Student: What is the target, and where does the binder sit?

Tutor: It is SufU, a zinc-dependent sulfurtransferase. The site is formed by several helices and neighboring loops, with hydrophobic side chains among polar and charged ones. All structures and binding changes here are a computational model's predictions, not observations.

Student: Here is the target sequence: MSDLRELYQEVIFDHNRHPRNFGKLINANHHAEGFNPLCGDSLDLYLIIDNDRITDIKFEGQGCAISTASASLMTEVLKGKTLTEAEQLFEGFHQMVTTGQQPSFDIGKLSVLAGVSEFPARVKCASLSWHTLHAALNNSNQPVTTE

And the starting minibinder: QRNYTPEQREIVDILERWARSDEMTPPESLLAYLRSPENRRFMTRDPRDAGNLVLALIGIDALRAAQ

Predicted structure:
Amino acid sequence: MSDLRELYQEVIFDHNRHPRNFGKLINANHHAEGFNPLCGDSLDLYLIIDNDRITDIKFEGQGCAISTASASLMTEVLKGKTLTEAEQLFEGFHQMVTTGQQPSFDIGKLSVLAGVSEFPARVKCASLSWHTLHAALNNSNQPVTTE
Amino acid sequence: QRNYTPEQREIVDILERWARSDEMTPPESLLAYLRSPENRRFMTRDPRDAGNLVLALIGIDALRAAQ
Repeated sequence: MSDLRELYQEVIFDHNRHPRNFGKLINANHHAEGFNPLCGDSLDLYLIIDNDRITDIKFEGQGCAISTASASLMTEVLKGKTLTEAEQLFEGFHQMVTTGQQPSFDIGKLSVLAGVSEFPARVKCASLSWHTLHAALNNSNQPVTTE
Repeated sequence: QRNYTPEQREIVDILERWARSDEMTPPESLLAYLRSPENRRFMTRDPRDAGNLVLALIGIDALRAAQ
């Protein structure tokens, strides 16, 4: 039990201090920018999608501790996933942070953010990266110069 | 909740009240407390459940503002 608590502390704080997949992604074929007007957080999200699979993903931005940790965890979990799996993860994450209810499937390390449901005003911070993902998946700016 | 001193309990209550508000700027009483390095160690070492982990993340924003 103490090992699990120490693991959660290391996961959530480490992702805030050392965000995974931080930076621009040079050959991204999907991109979106997200902005939270309530707190001023901003996020750029870059993806390479190939055969309906997210093969690489990176983000940049200025954000609060929750939004940074959430984006870092999201990018780590999504790398290698299909678009269908990404939508399932988004729906499960959204349910968890808005209602406190765990989804019917295992969402992995994302579960460290379950407590956001206790702070409803902070749900937008945790969700910013995921709404940006949804915009990027629907991005009409596919390599437009090539098509 | 668990082994907090009365002072620590008070500051956790202030943090929790701020965290539940829609105010993004940490209150000065929280910042004044966190300017002491010993107090900063308390805020970062001991989350106990998922709610406390998220509260600790919100506290990181206050720590940055205090420095």

How do they meet?

Tutor: The binder's fourth helix supplies much of the interface, laying Leu57 and Ile58 against target Ile66 and its neighbors. The end of its first helix reaches target Phe119 and Arg122. Each step is compared with the working design, the best so far.

Student: What happens with L53R+R64K?

Tutor: The variant is predicted to bind more weakly. Binder Leu53 packs against target Tyr8 and Ile12, and binder Arg64 hydrogen-bonds to target Asn16. The new pose is too uncertain to read, but burying a charge or shortening the reach to Asn16 could be costly.

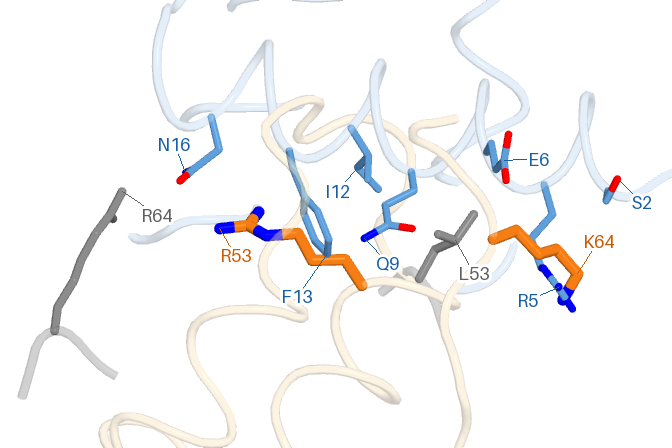
L53R+R64K overlaid on the earlier pose near target Ile12 and Asn16, with old side chains gray, new ones orange and target residues blue. Here and below, any dashes link polar atoms that lie close in one sampled model; the text goes by what most predictions agree on, which may be fewer bonds.

Student: And A19D+R20H?

Tutor: Predicted affinity falls. Both original residues rest on target Phe119, with Ala19's backbone bonding to target Arg122 and Arg20 to the backbone of target Glu118. No reliable pose emerges; aspartate may suit the aromatic surface poorly, and histidine lacks arginine's reach.

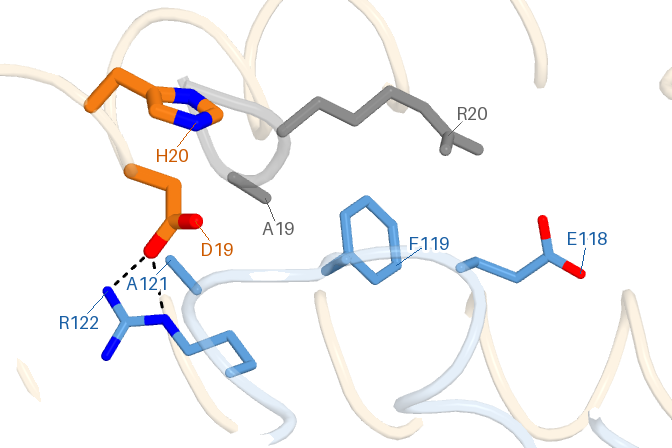
A19D+R20H near target Glu118, Phe119 and Arg122.

Student: What about E23Q+A50L?

Tutor: It ranks lower. In the binder's loops, Glu23 only grazes target Arg122, while Ala50 sits against target Ala114. Leucine might crowd that spot, though the model cannot place the variant dependably.

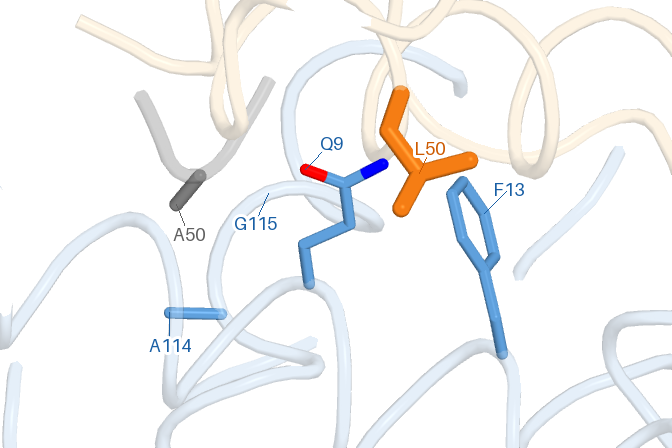
A50L overlaid on the earlier pose near target Ala114 and Gly115.

Student: How does L55K+D61A fare?

Tutor: It is predicted to destabilize the complex. Binder Leu55 covers target Phe119, and Asp61 lies against target Cys64 and Ala65, hydrogen-bonding to the latter's backbone. The resulting geometry is unclear, but alanine cannot make that side-chain bond, and lysine puts charge beside an aromatic ring.

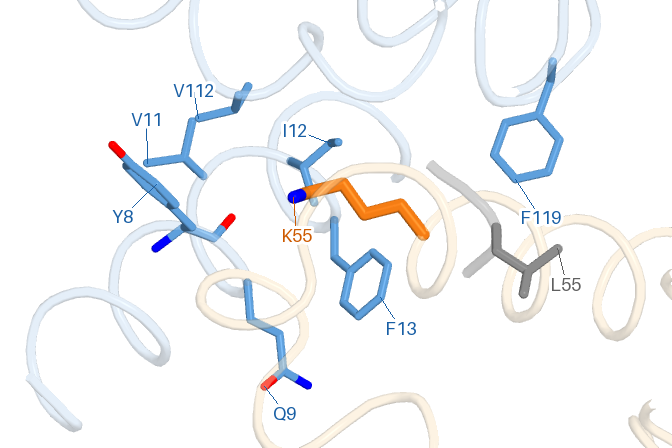
L55K overlaid on the earlier pose, with target Ile12, Val112 and Phe119.

Student: Next, P47M+G51A?

Tutor: It is inferior by the score. Binder Pro47 leans on target Gln9, and Gly51 skims target Gly115, Glu118 and Phe119. Both mutations alter backbone preferences, but without a trustworthy pose the contacts offer no explanation.

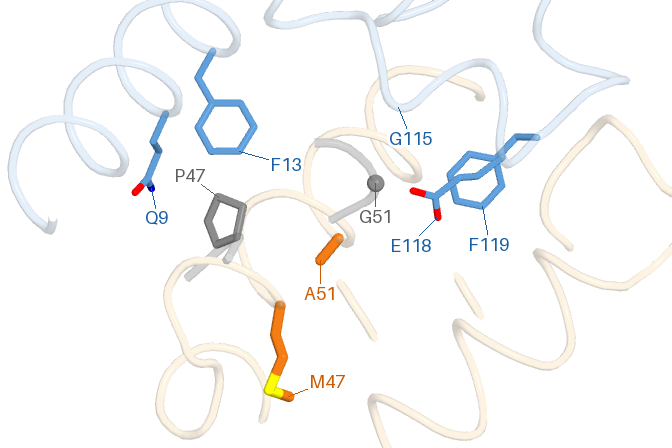
P47M+G51A overlaid on the earlier pose near target Gln9 and Phe119.

Student: What does D22I+R64E do?

Tutor: Predicted binding is weaker, and the pose is unresolved. Binder Asp22 hardly meets target Ala121. Glutamate at binder position 64 reverses the charge and cannot donate a hydrogen bond to target Asn16 as arginine can, which may be the greater cost.

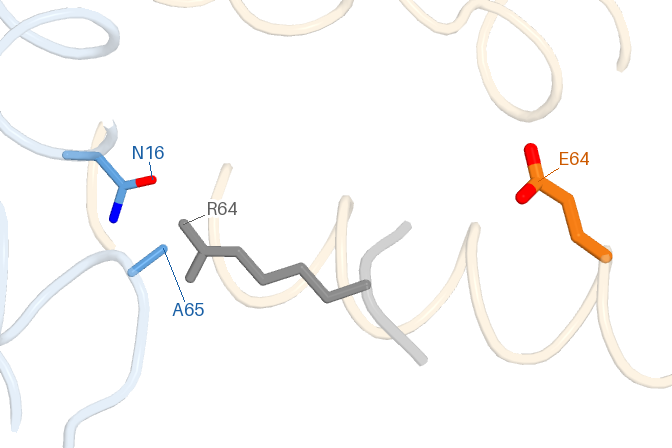
R64E overlaid on the earlier pose near target Asn16 and Ala65.

Student: And P47I+L53P?

Tutor: This is predicted to bind far more tightly and becomes the working design. Ile47 only brushes target Gln9, where proline was packed. Pro53 contacts target Tyr8 and Gln9, in place of leucine's Tyr8 and Ile12. The pose shifts: binder Met24 gains target Leu38, binder Leu57 gains target Asn16, and binder Trp18 loses its backbone bond to target Arg122. Proline suits a helix's first turn and may help seat the fourth helix, though neither mutation is tested alone.

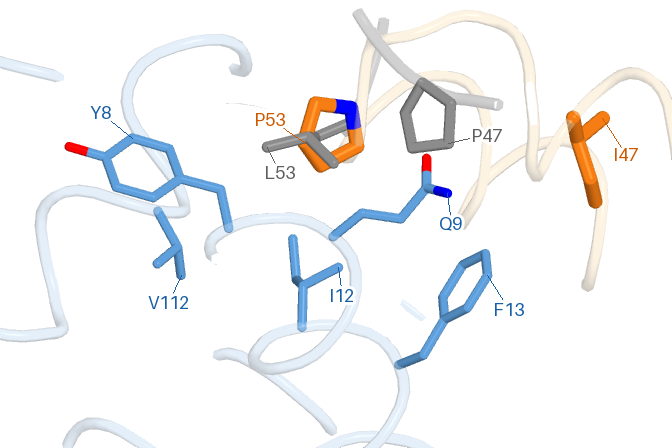
P47I+L53P near target Tyr8, Gln9 and Ile12.

Student: From there, what about R48L+I58E?

Tutor: Predicted affinity falls sharply. In the shifted pose, binder Arg48 lies on target Phe13 and makes a backbone hydrogen bond to target Gln9. Ile58 nestles among target Ile66, Phe119 and Arg122. The variant has no dependable placement; a carboxylate in that largely hydrophobic spot is a plausible cause.

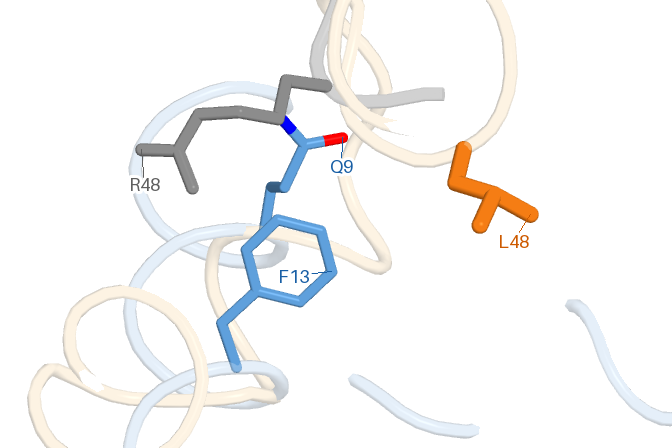
R48L overlaid on the earlier pose near target Gln9 and Phe13.

Student: What follows from I47N+G51L?

Tutor: It ranks much lower, with an uncertain pose. Binder Ile47 has only slight contact with target Gln9, as Gly51 does with target Arg5 and Gln9, so lost contacts explain little. Perhaps leucine is too bulky for this loop.

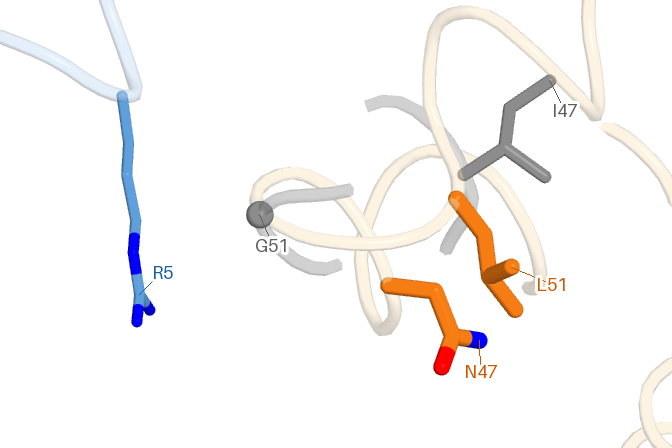
I47N+G51L overlaid on the earlier pose near target Arg5.

Student: How about E23Q+V54Y?

Tutor: It is inferior by the score. Gln23 gives up glutamate's faint contact with target Arg122. Tyr54 keeps valine's target partners, Gly115, Val116 and Phe119, adds Ile12, Val112 and Leu113, and hydrogen-bonds to the backbones of Val112 and Gly115. Binder Met24 also gains target Ala121. However, binder Pro53 leaves target Tyr8, and binder Ile60 leaves target Phe13 and Ala65. The large ring may prop the helix away from its other partners.

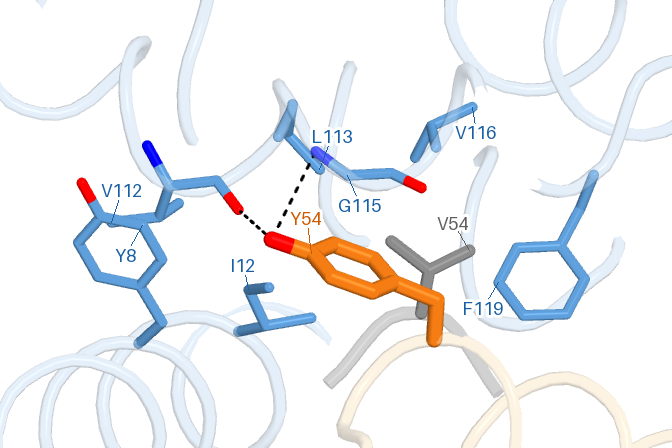
V54Y near target Val112, Gly115, Val116 and Phe119.

Student: And R48A+P53Q?

Tutor: The pair is predicted to destabilize the complex greatly, leaving no clear pose. Alanine has little to replace binder Arg48's packing on target Phe13, and glutamine lacks the rigid ring that Pro53 sets against target Tyr8 and Gln9.

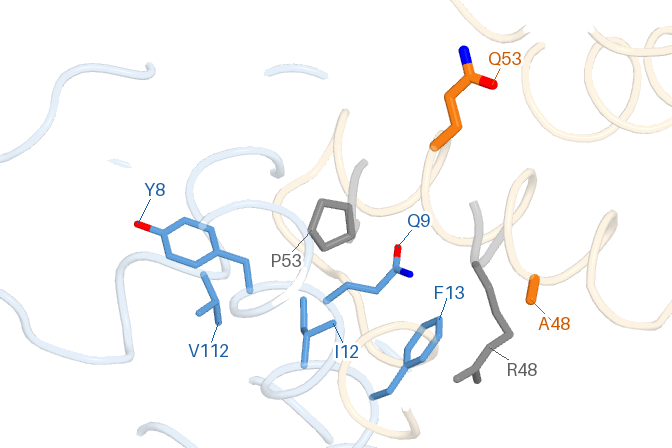
R48A+P53Q overlaid on the earlier pose near target Tyr8, Gln9 and Phe13.

Student: What does A19R+D61I give?

Tutor: Much weaker predicted binding. Arginine may be too large for binder Ala19's place on target Phe119. Isoleucine cannot reproduce Asp61's hydrogen bond to the backbone of target Ala65. Both are inferences, since the variant's placement is unreliable.

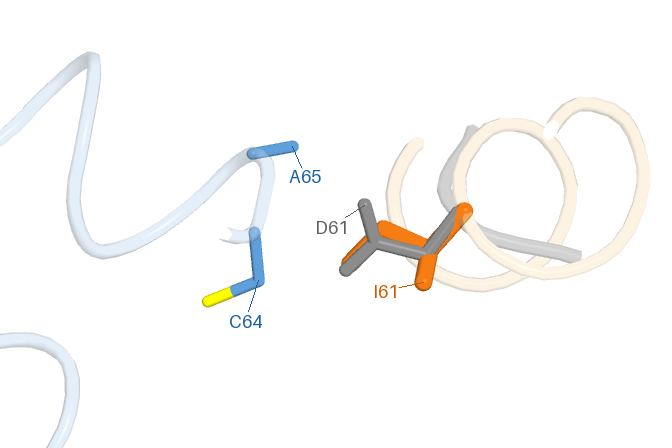
D61I overlaid on the earlier pose near target Cys64 and Ala65.

Student: What about D22L+P53Q?

Tutor: It is far inferior by the score, with no settled pose. Binder Asp22 is marginal, just reaching target Ala121. P53Q has now appeared in two large losses with different partners, suggesting that the proline against target Tyr8 and Gln9 matters.

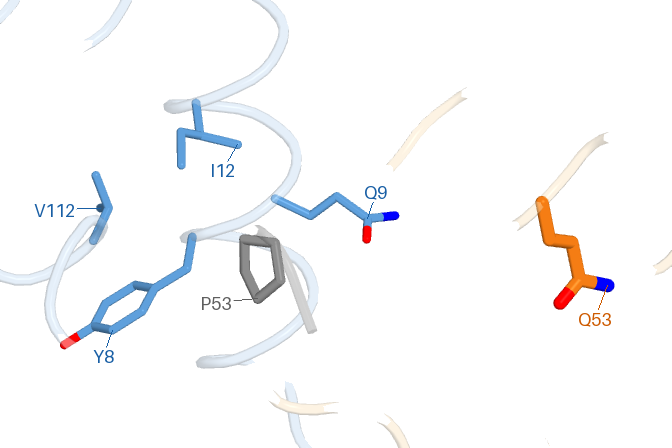
P53Q overlaid on the earlier pose near target Tyr8 and Gln9.

Student: And N52M+I58T?

Tutor: Predicted affinity falls steeply. Binder Asn52 hydrogen-bonds to target Glu118 and touches target Phe119; methionine lacks its polar amide. Threonine keeps Ile58's branching but offers less hydrophobic surface to target Ile66 and Phe119. With the pose in doubt, either could be responsible.

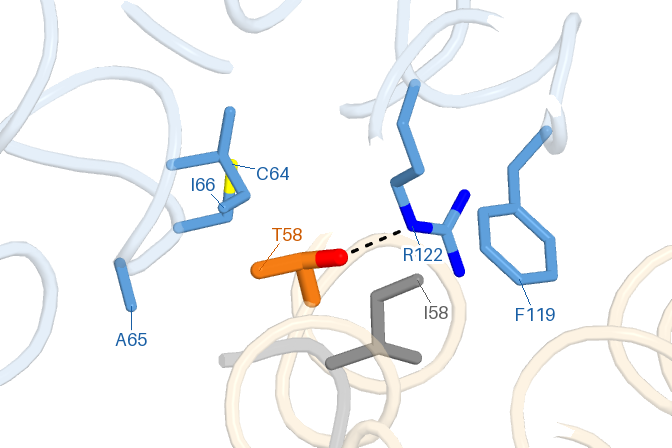
I58T near target Ile66, Phe119 and Arg122.

Student: How does D22E+V54A compare?

Tutor: It ranks higher and is carried forward as the working design. Glu22 grazes target Ala121 just as aspartate does. Ala54 retains target Val116 and Phe119 but gives up valine's packing on Gly115. Alanine favors helices and may let this one sit more comfortably, although the glutamate could contribute too.

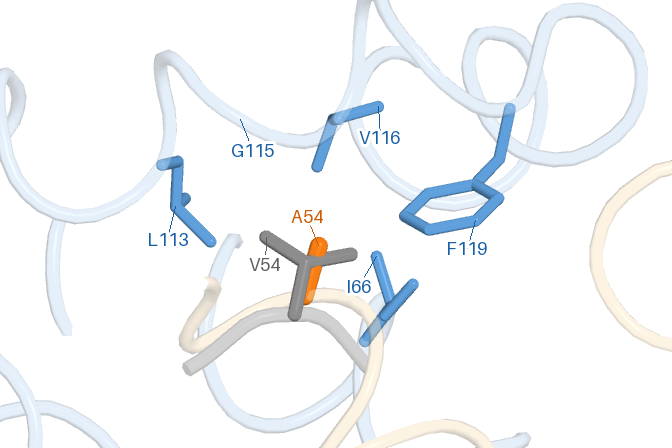
V54A near target Gly115, Val116 and Phe119.

Student: Then A54G+R64M?

Tutor: It is predicted to bind much more weakly. Gly54 scarcely reaches target Val116 and Phe119, and Met64 trades arginine's bond to target Asn16 for packing on target Phe13. Binder Arg20 loses a salt bridge to target Glu118. Binder Arg48 leaves target Phe13, also escaping the like charge of target Arg17. Binder Trp18 and Arg48 gain backbone bonds to target Arg122 and Arg5, respectively, and binder Met24 reaches target Cys125, apparently without compensating. Glycine may leave a gap and loosen the helix.

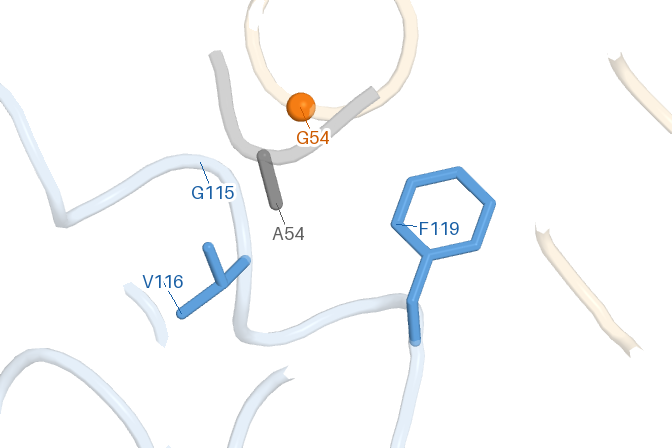
A54G near target Val116 and Phe119, with the earlier binder overlaid on the new pose.

Student: What about Q8E+G51A?

Tutor: It ranks about the same, so the working design stays. Binder position 8 has no steady target contact either way, and Ala51 brushes target Arg5 as glycine does. In this pose, the loop seems to tolerate a methyl group.

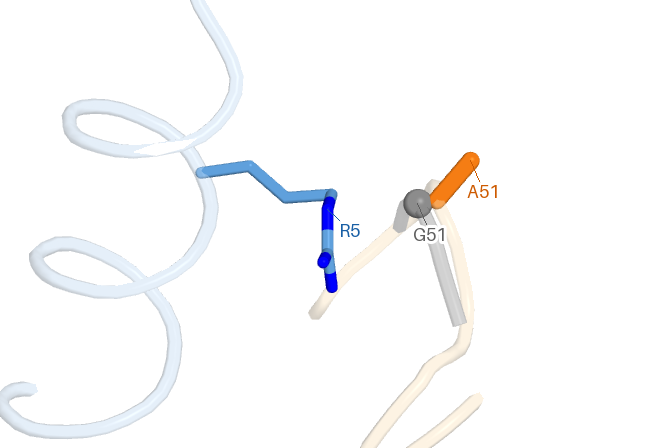
G51A near target Arg5.

Student: And W18Y+L55A?

Tutor: Predicted affinity falls. Tyr18 packs against target Arg122 and makes a backbone bond to it, where tryptophan has only glancing contact. Ala55 still touches target Phe119, but presumably covers less than leucine, and binder Met24 loses target Leu38. Those losses may outweigh the gain.

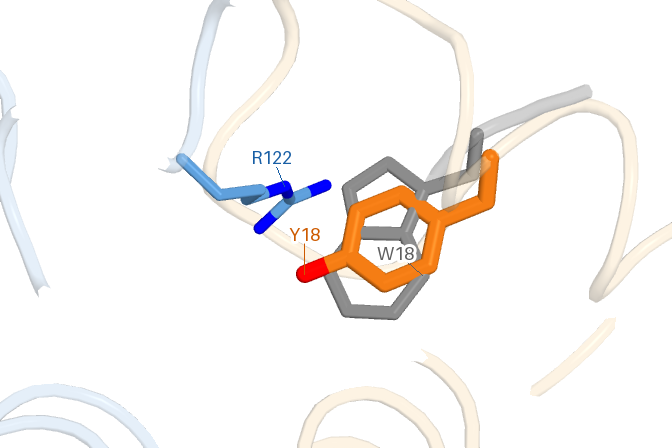
W18Y near target Arg122.

Student: Which design comes out best overall?

Tutor: The one carrying D22E+P47I+L53P+V54A, which ranks far higher than the start and has a confidently predicted interface: QRNYTPEQREIVDILERWARSEEMTPPESLLAYLRSPENRRFMTRDIRDAGNPALALIGIDALRAAQ

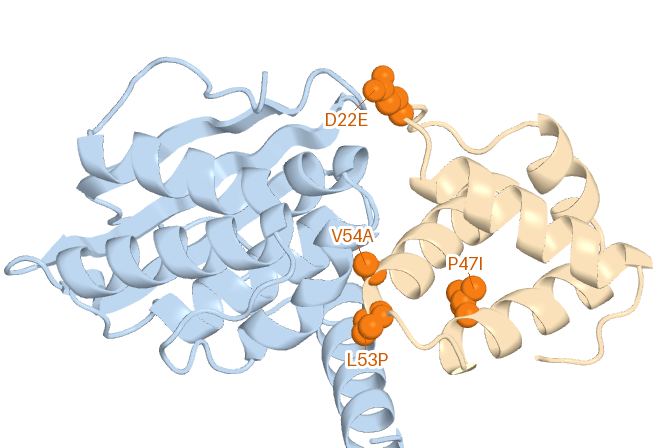
The final complex, with the target pale blue, the binder pale orange and side chains that differ from the start as orange spheres.

Student: So what does this target want from a binder?

Tutor: The predictions favor a closely seated, largely hydrophobic helix. Binder Leu57 and Ile58 cover target Ile12, Ile66 and Phe119 between them, with Leu55 also on Phe119, and Ala56 and Ile60 on target Phe13. Proline is favored at binder position 53, against target Gln9 and Ile12, and small alanine at 54, against target Val116 and Phe119. Outside that helix, binder Ala19 meets target Phe119, Arg48 lies on target Phe13, and Met24 reaches target Leu38 and Cys39.

Around this core, they favor polar partners: binder Arg20 and Asn52 for target Glu118, binder Asp61 for the backbone of target Ala65, and binder Arg64 for target Asn16. They disfavor charged or polar replacements at binder positions 55 and 58, tyrosine or glycine at 54, and removal of those hydrogen-bonding side chains. Because the mutations come in pairs, each preference is an inference, and extra contacts at one position need not improve the whole interface.